# Mutating a minibinder against a flavodoxin family protein

The target is a flavodoxin family protein from *Phascolarctobacterium succinatutens*.

Target sequence: MNNGKKILVAYFSWSGNTKAVAEEIHKQVGGDIAEIVPATPYSETYSVTVAKAKAEQAAGTRPAISTKIADFEQYDTIYLGYPNWWGNMPMPVATFIDTYKMSGKKVAPFFTHGGGGVQRCMSDLEARVQGAKFTYYLCLSGSSAKNSQGEITSWVKKTQN

Starting binder sequence: SEEELRLIDGMSEEELAELAERLEEARKELRRRGIRGFTKIPVEELERILRERFPGVEEKILIAVKIAILYPVDQ

A model of the two together, with the target as the first chain:
């Protein structure tokens, strides 16, 4: 019996929209939840954060994160979520996936966006995380994030096959 | 667009500082004009507003400002 299957919901969020999706997923799937937290917080000023995000992606920077996951190997399934920043993943997430290897695990990606959709978020994730078993991804508008329970439920069912 | 995203790759430290400044100024300008839902503004109208407000600013910077307004990174 697979009664001890371990699930982690891991997410990065700046404005709270991705957090809301992660919390709803966690409510539906159980397991543990962890926020990917930059050691140096991003500015509350949008224009400053936008420029910092662009600089980090251009340089390939791995900003330090304060997040610590004990016994990461225990998890069979990772729900991994983040906002679309400049068409791609925020670099604290790159630090997380460099630190916590997901080869052999099921990975269920979820993204929030401001109008661009998934863009390169899924293809870049696939390139950076070799050997993971990816499910279908979820991609939600950030403005709809807190009202997306039905879409999340439908998607979660697909990830549980 | 993919072409526009490529044009704004590799911005210098000075260009990134200008991006932050011009984006803040642009968002204030849109608010002054009563524009809500920045992602809903027609692309051509946004381009016209940016060119009017920022004469002489390098096109790379204006493209980055436009993208950051139409496709906000904070979602």
């Amino acid at each position: 019996m697979n009664n001890g299957k371990k699930i982690l919901v891991a997410y990065f969020s700046w404005s709270g929209n991705t957090k809301a999706v992660a919390e709803e997923i966690h409510k539906q799937v159980g397991g543990d939840i962890a926020e990917i937290v930059p050691a140096t917080p991003y500015s509350e000023t949008y224009s400053v954060t936008v420029a910092k995000a662009k600089a980090e992606q251009a340089a390939g920077t791995r900003p330090a994160i304060s997040t610590k996951i004990a016994d990461f190997e225990q998890y069979d399934t990772i729900y991994l979520g983040y906002p679309n920043w400049w068409g791609n993943m925020p670099m604290p997430v790159a630090t997380f996936i460099d630190t916590y290897k997901m080869s052999g695990k099921k990975v269920a990606p979820f993204f929030t966006h401001g109008g661009g959709g998934v863009q390169r978020c899924m293809s870049d994730l696939e390139a950076r995380v070799q050997g993971a078993k990816f499910t279908y991804y979820l991609c939600l508008s950030g403005s709809s994030a807190k009202n997306s329970q039905g879409e999340i439920t439908s998607w979660v069912k697909k990830t549980q096959n | 667009s993919e072409e526009e995203l490529r044009l704004i790759d590799g911005m210098s430290e000075e260009e990134l500082a200008e991006l932050a400044e011009r984006l803040e100024e642009a968002r204030k300008e849109l608010r002054r004009r009563g524009i809500r839902g920045f992602t809903k503004i027609p692309v051509e109208e946004l381009e016209r507003i940016l060119r009017e407000r920022f004469p002489g600013v390098e096109e790379k910077i204006l493209i980055a400002v436009k993208i950051a307004i139409l496709y906000p990174v904070d979602q």

All structures and binding effects here are computed predictions, and experiments might show otherwise.

## 1. Positions 5 and 74

With threonine in place of Leu5 and tyrosine in place of Asp74, the binder is predicted to associate about as readily as the starting design, which remains the parent. Tyr74, in the binder's tail, keeps the aspartate's contacts with target Trp14, Ser15 and Tyr46. Thr5 gives up only a glancing contact with target Gln119.

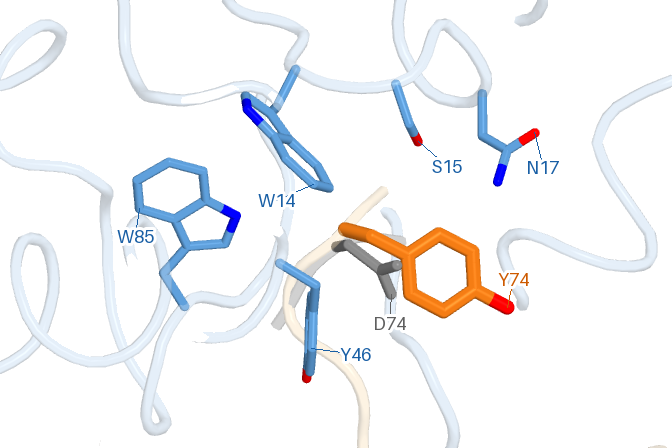
Tyrosine (new, orange) in place of Asp74 (old, gray), with target Trp14, Ser15 and Tyr46 (blue). The close-ups each come from a single predicted structure, whose polar contacts are dashed; some don't hold up in repeat predictions, and the text doesn't count them.

## 2. Position 8

Threonine in place of Ile8 is predicted to be beneficial. In the first helix, isoleucine rests against target Lys54 and Trp86, whereas threonine hydrogen-bonds to Lys54 through both side chain and backbone. A small polar group appears to suit this lysine, and Thr8 is carried forward.

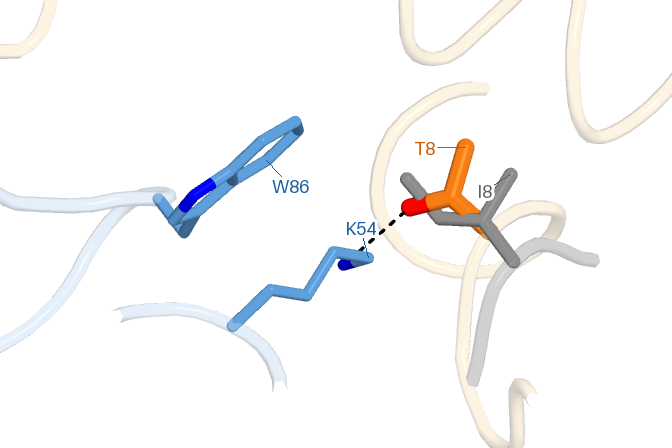
Threonine in place of Ile8, with target Lys54 and Trp86.

## 3. Position 24

Serine in place of Glu24 yields a binder expected to grip about as firmly as the parent. The shorter side chain scarcely reaches target Ser47, suggesting that glutamate's hydrogen bond to it contributes little. The parent is kept.

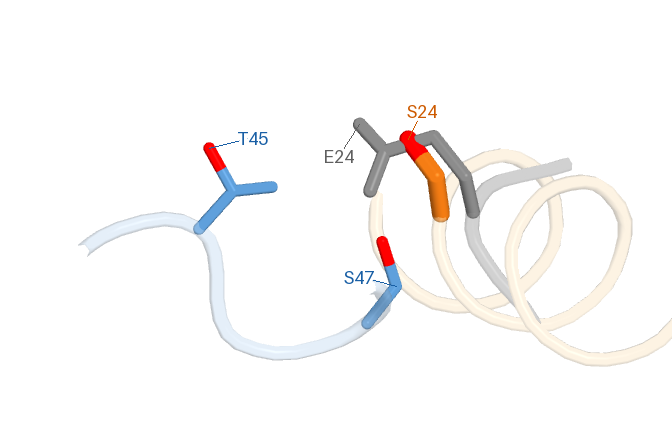
Serine in place of Glu24, with target Thr45 and Ser47.

## 4. Positions 20 and 75

With tyrosine in place of Ala20 and asparagine in place of Gln75, predicted binding is reduced. The binder shifts: position 20 leaves target Ser47 and Ala51 for Val118 and Gln119, while position 75 trades target Thr112, Gly142 and their neighbours for Trp14 and Ser15. Either mutation could be responsible, and neither is kept.

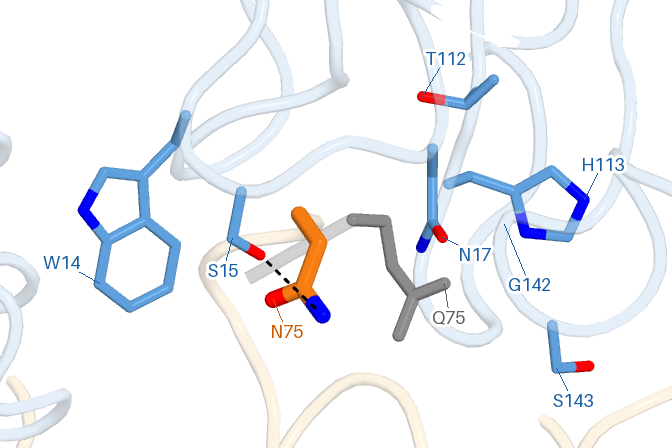
Asparagine in place of Gln75, with target Trp14, Ser15, Asn17 and Thr112.

## 5. Positions 5 and 73

The binder receives tyrosine in place of Leu5 and leucine in place of Val73, and the computed outcome is an improvement. Tyr5 preserves contact with target Trp86 and adds hydrogen bonds to target Gln119 and, through its backbone, Lys54. Leu73 extends valine's packing against target Tyr46, Val50 and Trp85 to Thr49 and Trp86. Both enter the parent, their separate contributions unknown.

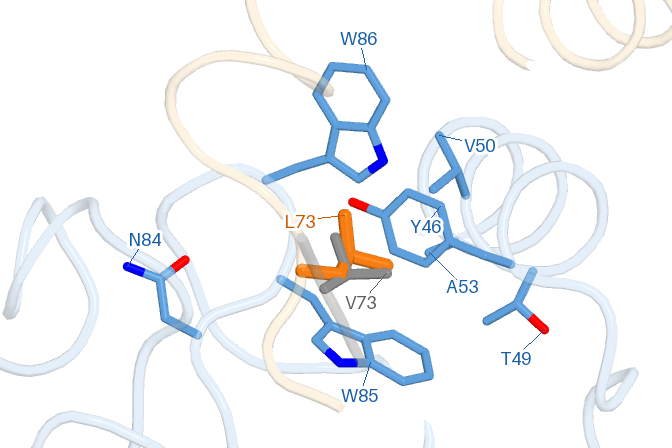
Leucine in place of Val73, with target Tyr46, Thr49, Val50, Trp85 and Trp86.

## 6. Positions 64 and 75

Relative to the parent, leucine in place of Ala64 with aspartate in place of Gln75 sharply lowers predicted affinity. Leu64 meets target Trp86 more fully than alanine does, but Asp75 loses glutamine's packing against target Trp14 and Tyr46 and its backbone bonds to Ser15. A loosened tail may explain the loss, and the variant is dropped.

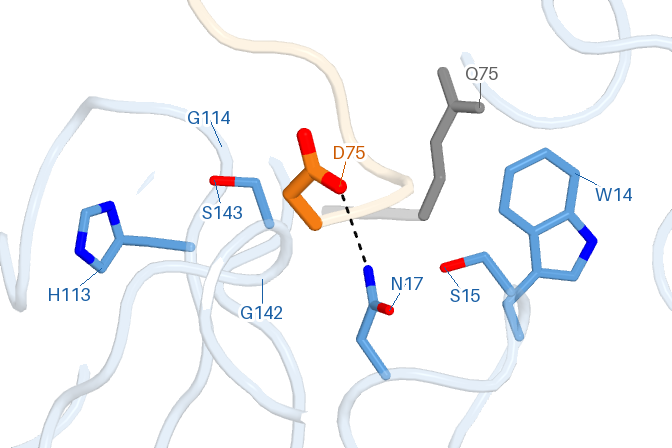
Aspartate in place of Gln75, with target Trp14, Ser15 and Asn17.

## 7. Positions 20 and 24

A variant with leucine in place of Ala20 and methionine in place of Glu24 is modelled to associate far less readily, so the parent stands. Leu20 adds contact with target Val50, while Met24 loses the hydrogen bond to target Ser47. Serine sheds that bond without evident cost, so crowding along the second helix is a likelier, though unproven, cause.

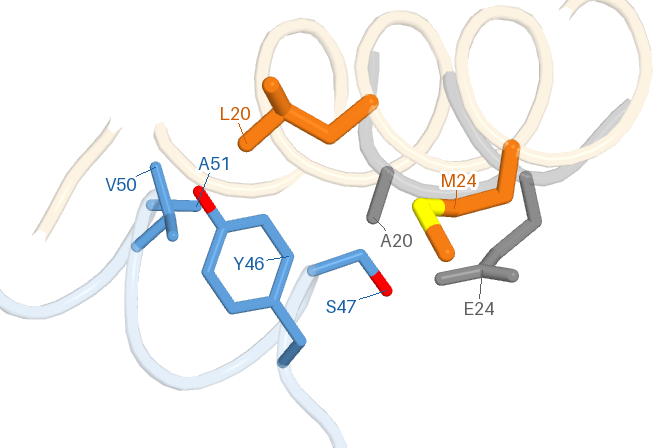
Leucine in place of Ala20 and methionine in place of Glu24, with target Tyr46, Ser47 and Val50 and the parent overlaid on the new pose.

## 8. Positions 5 and 19

Arginine in place of Tyr5 with alanine in place of Leu19 is predicted to be strongly detrimental. Both original residues lie against target Trp86, and neither replacement does. Arg5 also brings a positive charge near target Arg120, probably adding repulsion. Neither mutation is retained.

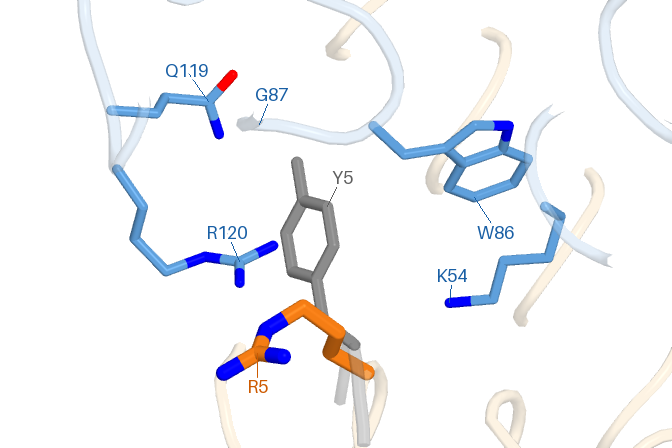
Arginine in place of Tyr5, with target Trp86, Gln119 and Arg120.

## 9. Positions 5 and 8

Leucine in place of Tyr5 and isoleucine in place of Thr8 yield a binder expected to grip much less firmly. These restored starting residues both touch target Trp86 but lack the hydrogen bonds to target Lys54 and Gln119. Nonpolar contact alone seems a poor substitute, and the parent is unchanged.

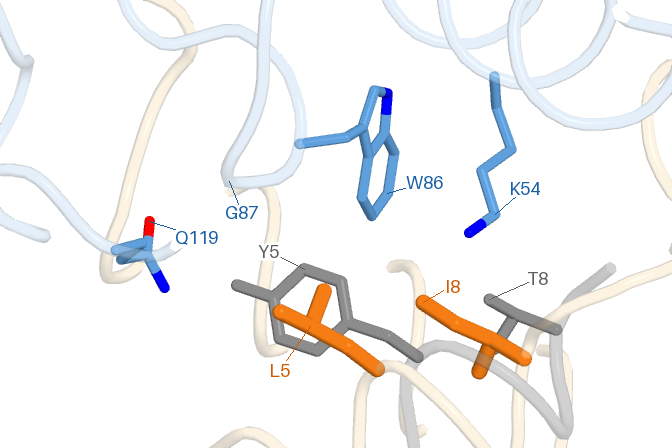
Leucine in place of Tyr5 and isoleucine in place of Thr8, with target Lys54, Trp86 and Gln119.

## 10. Positions 19 and 72

With glutamate in place of Leu19 and histidine in place of Pro72, predicted binding is greatly reduced, and the variant is set aside. In the parent, Leu19 meets target Ala51 and Trp86, and Pro72 meets target Gly114. The variant cannot be placed reliably, so a penalty for burying charge at position 19 is only a conjecture.

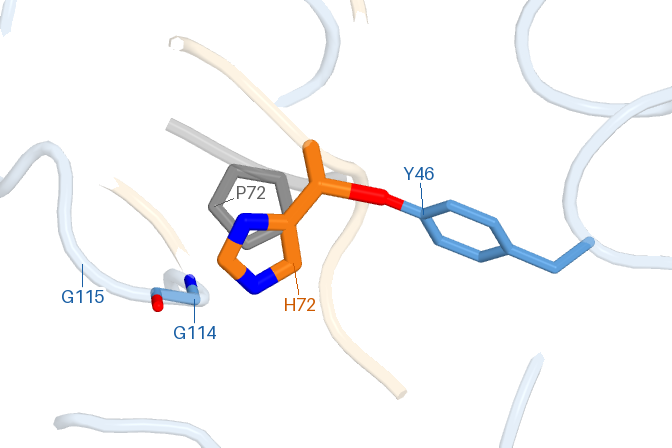
Histidine in place of Pro72, with target Tyr46, Gly114 and Gly115.

## 11. Position 8

The binder receives valine in place of Thr8, and the computed outcome is a decline. Valine has nearly threonine's shape but no hydroxyl, and it touches target Lys54 without a hydrogen bond. As isoleucine also trails threonine, that bond probably matters, and Thr8 stays.

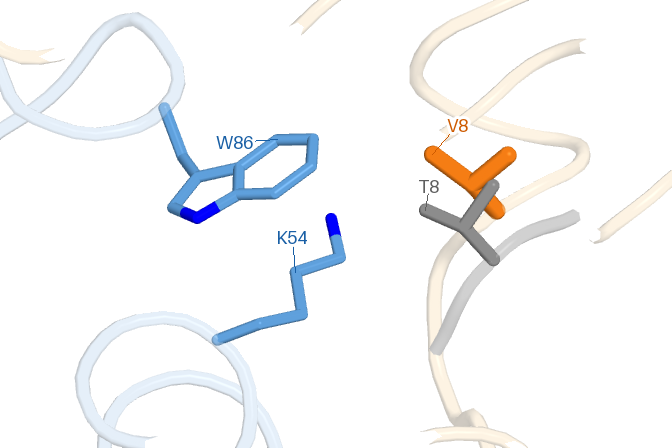
Valine in place of Thr8, with target Lys54 and Trp86.

## 12. Positions 19 and 20

Against the parent, valine in place of Leu19 with leucine in place of Ala20 steeply lowers modelled affinity. Val19 is apparently too short to reach target Ala51 and Trp86. Leu20 spreads from target Ser47 onto Val48 and Ala51, but its bulk may itself be a burden. Both are discarded.

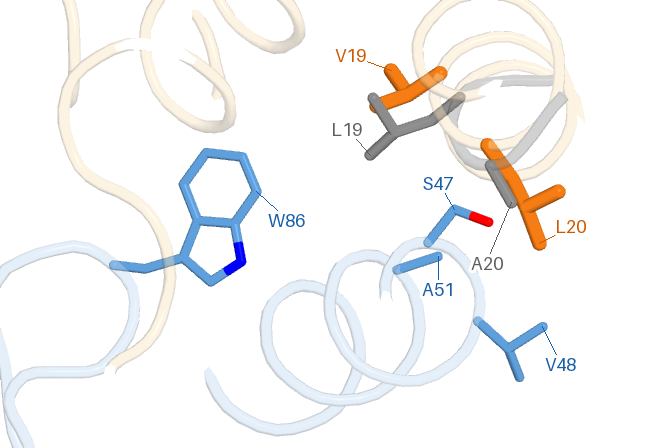
Valine in place of Leu19 and leucine in place of Ala20, with target Ser47, Val48, Ala51 and Trp86.

## 13. Positions 8 and 74

With tryptophan in place of Thr8 and asparagine in place of Asp74, the binder is predicted to associate far less readily. Trp8 leans on target Lys54 without threonine's hydrogen bond. The parent's Asp74 now bonds to target Asn17, Asn84, Trp85 and Thr112, whereas Asn74 moves to target Trp14, Ser15 and Tyr46. Either disruption could be costly, and the parent stands.

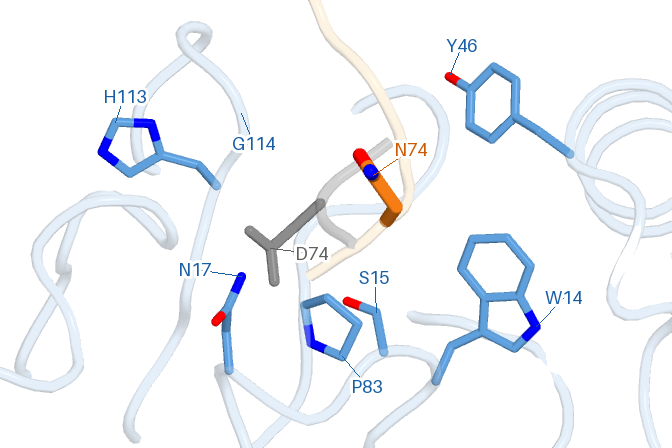
Asparagine in place of Asp74, with target Trp14, Ser15, Asn17 and Tyr46.

## 14. Positions 23 and 73

Phenylalanine in place of Leu23 with glutamate in place of Leu73 is computed to be highly detrimental. Phe23 keeps leucine's partners, target Tyr46, Ser47 and Val50. Glu73 gains a hydrogen bond to target Trp86 but loses packing against it, Tyr46 and Thr49. A carboxylate probably suits this largely nonpolar site poorly, though its effect is not isolated. Neither mutation is kept.

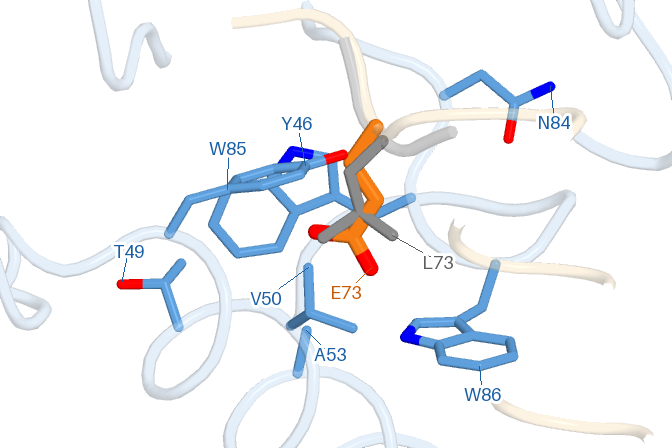
Glutamate in place of Leu73, with target Tyr46, Val50, Trp85 and Trp86.

## 15. Positions 2 and 16

Glycine in place of Glu2 and aspartate in place of Leu16 yield a far weaker predicted grip, and the variant is dropped. Gly2 forfeits a salt bridge to target Arg120, and Asp16 abandons leucine's seat on target Ala51, Lys54 and Ala55. The binder shifts, also breaking the bond from its Thr8 to target Lys54.

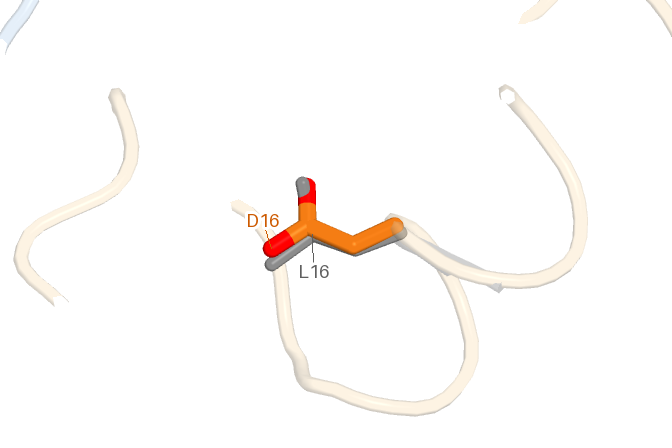
Aspartate in place of Leu16, with the parent overlaid on the new pose and no target residue near enough to draw.

## 16. Position 23

With isoleucine in place of Leu23, modelled binding is reduced, so leucine stays. Both isomers touch target Tyr46, Ser47 and Val50, and these contacts do not explain the difference. Farther away, the binder's Asp74 loses its backbone bond to target Asn84.

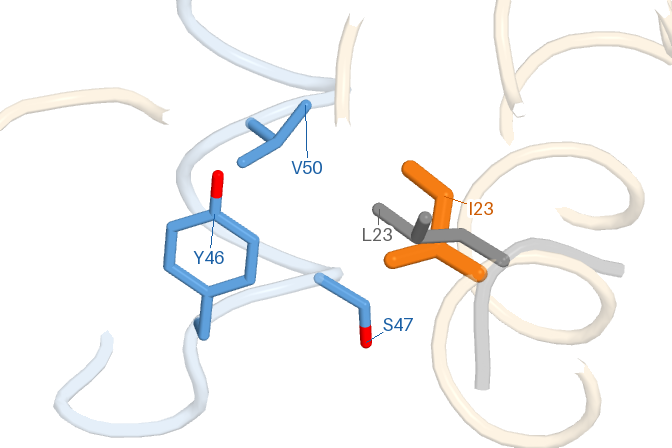
Isoleucine in place of Leu23, with target Tyr46, Ser47 and Val50.

## 17. Positions 64 and 68

The fourth helix receives tryptophan in place of Ala64 and tyrosine in place of Ala68, and the predicted outcome is a large decline. In the parent, Ala64 grazes target Trp86 and the Ala68 backbone bonds to target Tyr46. Two large rings may not fit here, although no dependable bound structure emerges to confirm this. The alanines remain.

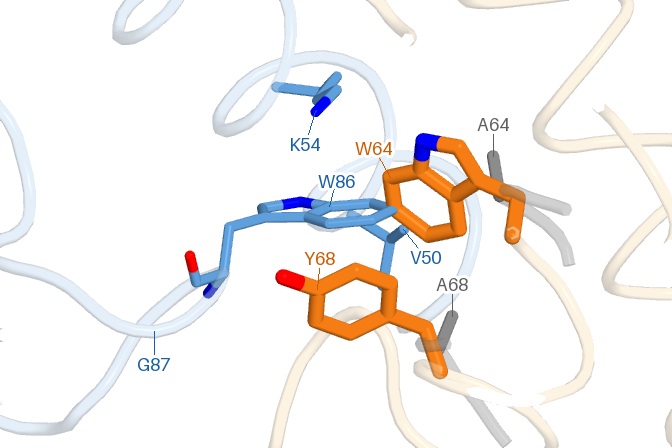
Tryptophan in place of Ala64 and tyrosine in place of Ala68, overlaid on the parent's pose, with target Val50, Lys54 and Trp86.

## 18. Positions 7 and 74

Relative to the parent, lysine in place of Leu7 with glycine in place of Asp74 raises predicted affinity, and both are kept. Neither residue at position 7 makes lasting contact with the target. Gly74 sheds aspartate's bonds to target Asn17 and Thr112 but retains backbone bonds to Asn84 and Trp85. The binder's Gln75 gains hydrogen bonds with target Ser13 and Trp14. Glycine's flexibility may help the tail settle, though Lys7 could contribute indirectly.

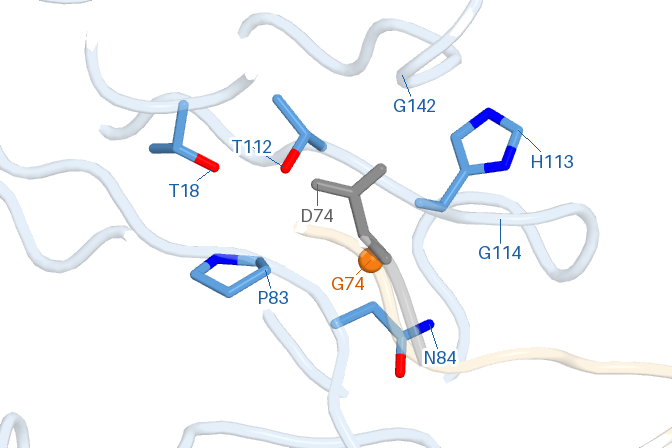
Glycine in place of Asp74, with target Pro83, Asn84, Thr112 and His113.

## What the predictions favor

The best design is variant 18, which carries Tyr5, Lys7, Thr8, Leu73 and Gly74 and is predicted to bind far better than the starting design.

Final binder sequence: SEEEYRKTDGMSEEELAELAERLEEARKELRRRGIRGFTKIPVEELERILRERFPGVEEKILIAVKIAILYPLGQ

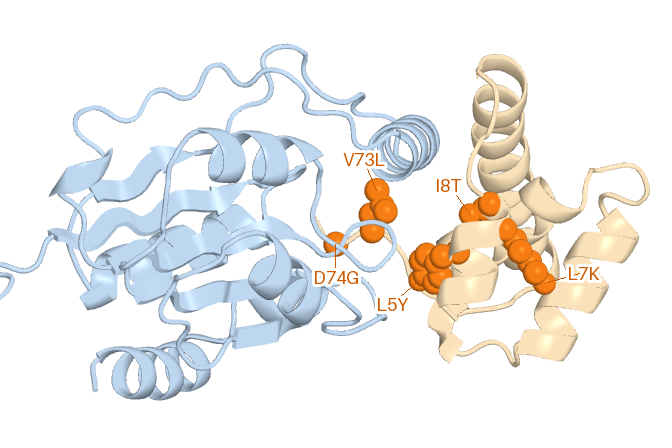
The final complex, with the target pale blue, the binder pale orange and side chains that differ from the start as orange spheres.

The predictions favor leucines at binder positions 16, 19, 23 and 73, covering the target's Tyr46 to Ala55 helix and its Trp85 and Trp86. Beside this nonpolar patch they favor hydroxyl groups: Tyr5 for target Gln119 and Thr8 for target Lys54. The binder's Glu2 and Asp9 supply salt bridges to target Arg120 and Lys54. In the tail, Gly74 and Gln75 hold the target's loops mainly through backbone hydrogen bonds.

Single mutations argue against nonpolar replacements for the binder's Thr8 and against isoleucine at position 23. Paired mutations suggest, less certainly, avoiding negative charge at 16, 19, 73 and 75, positive charge at 5, shorter side chains at 19 and 75, and bulk at 20, 64 and 68.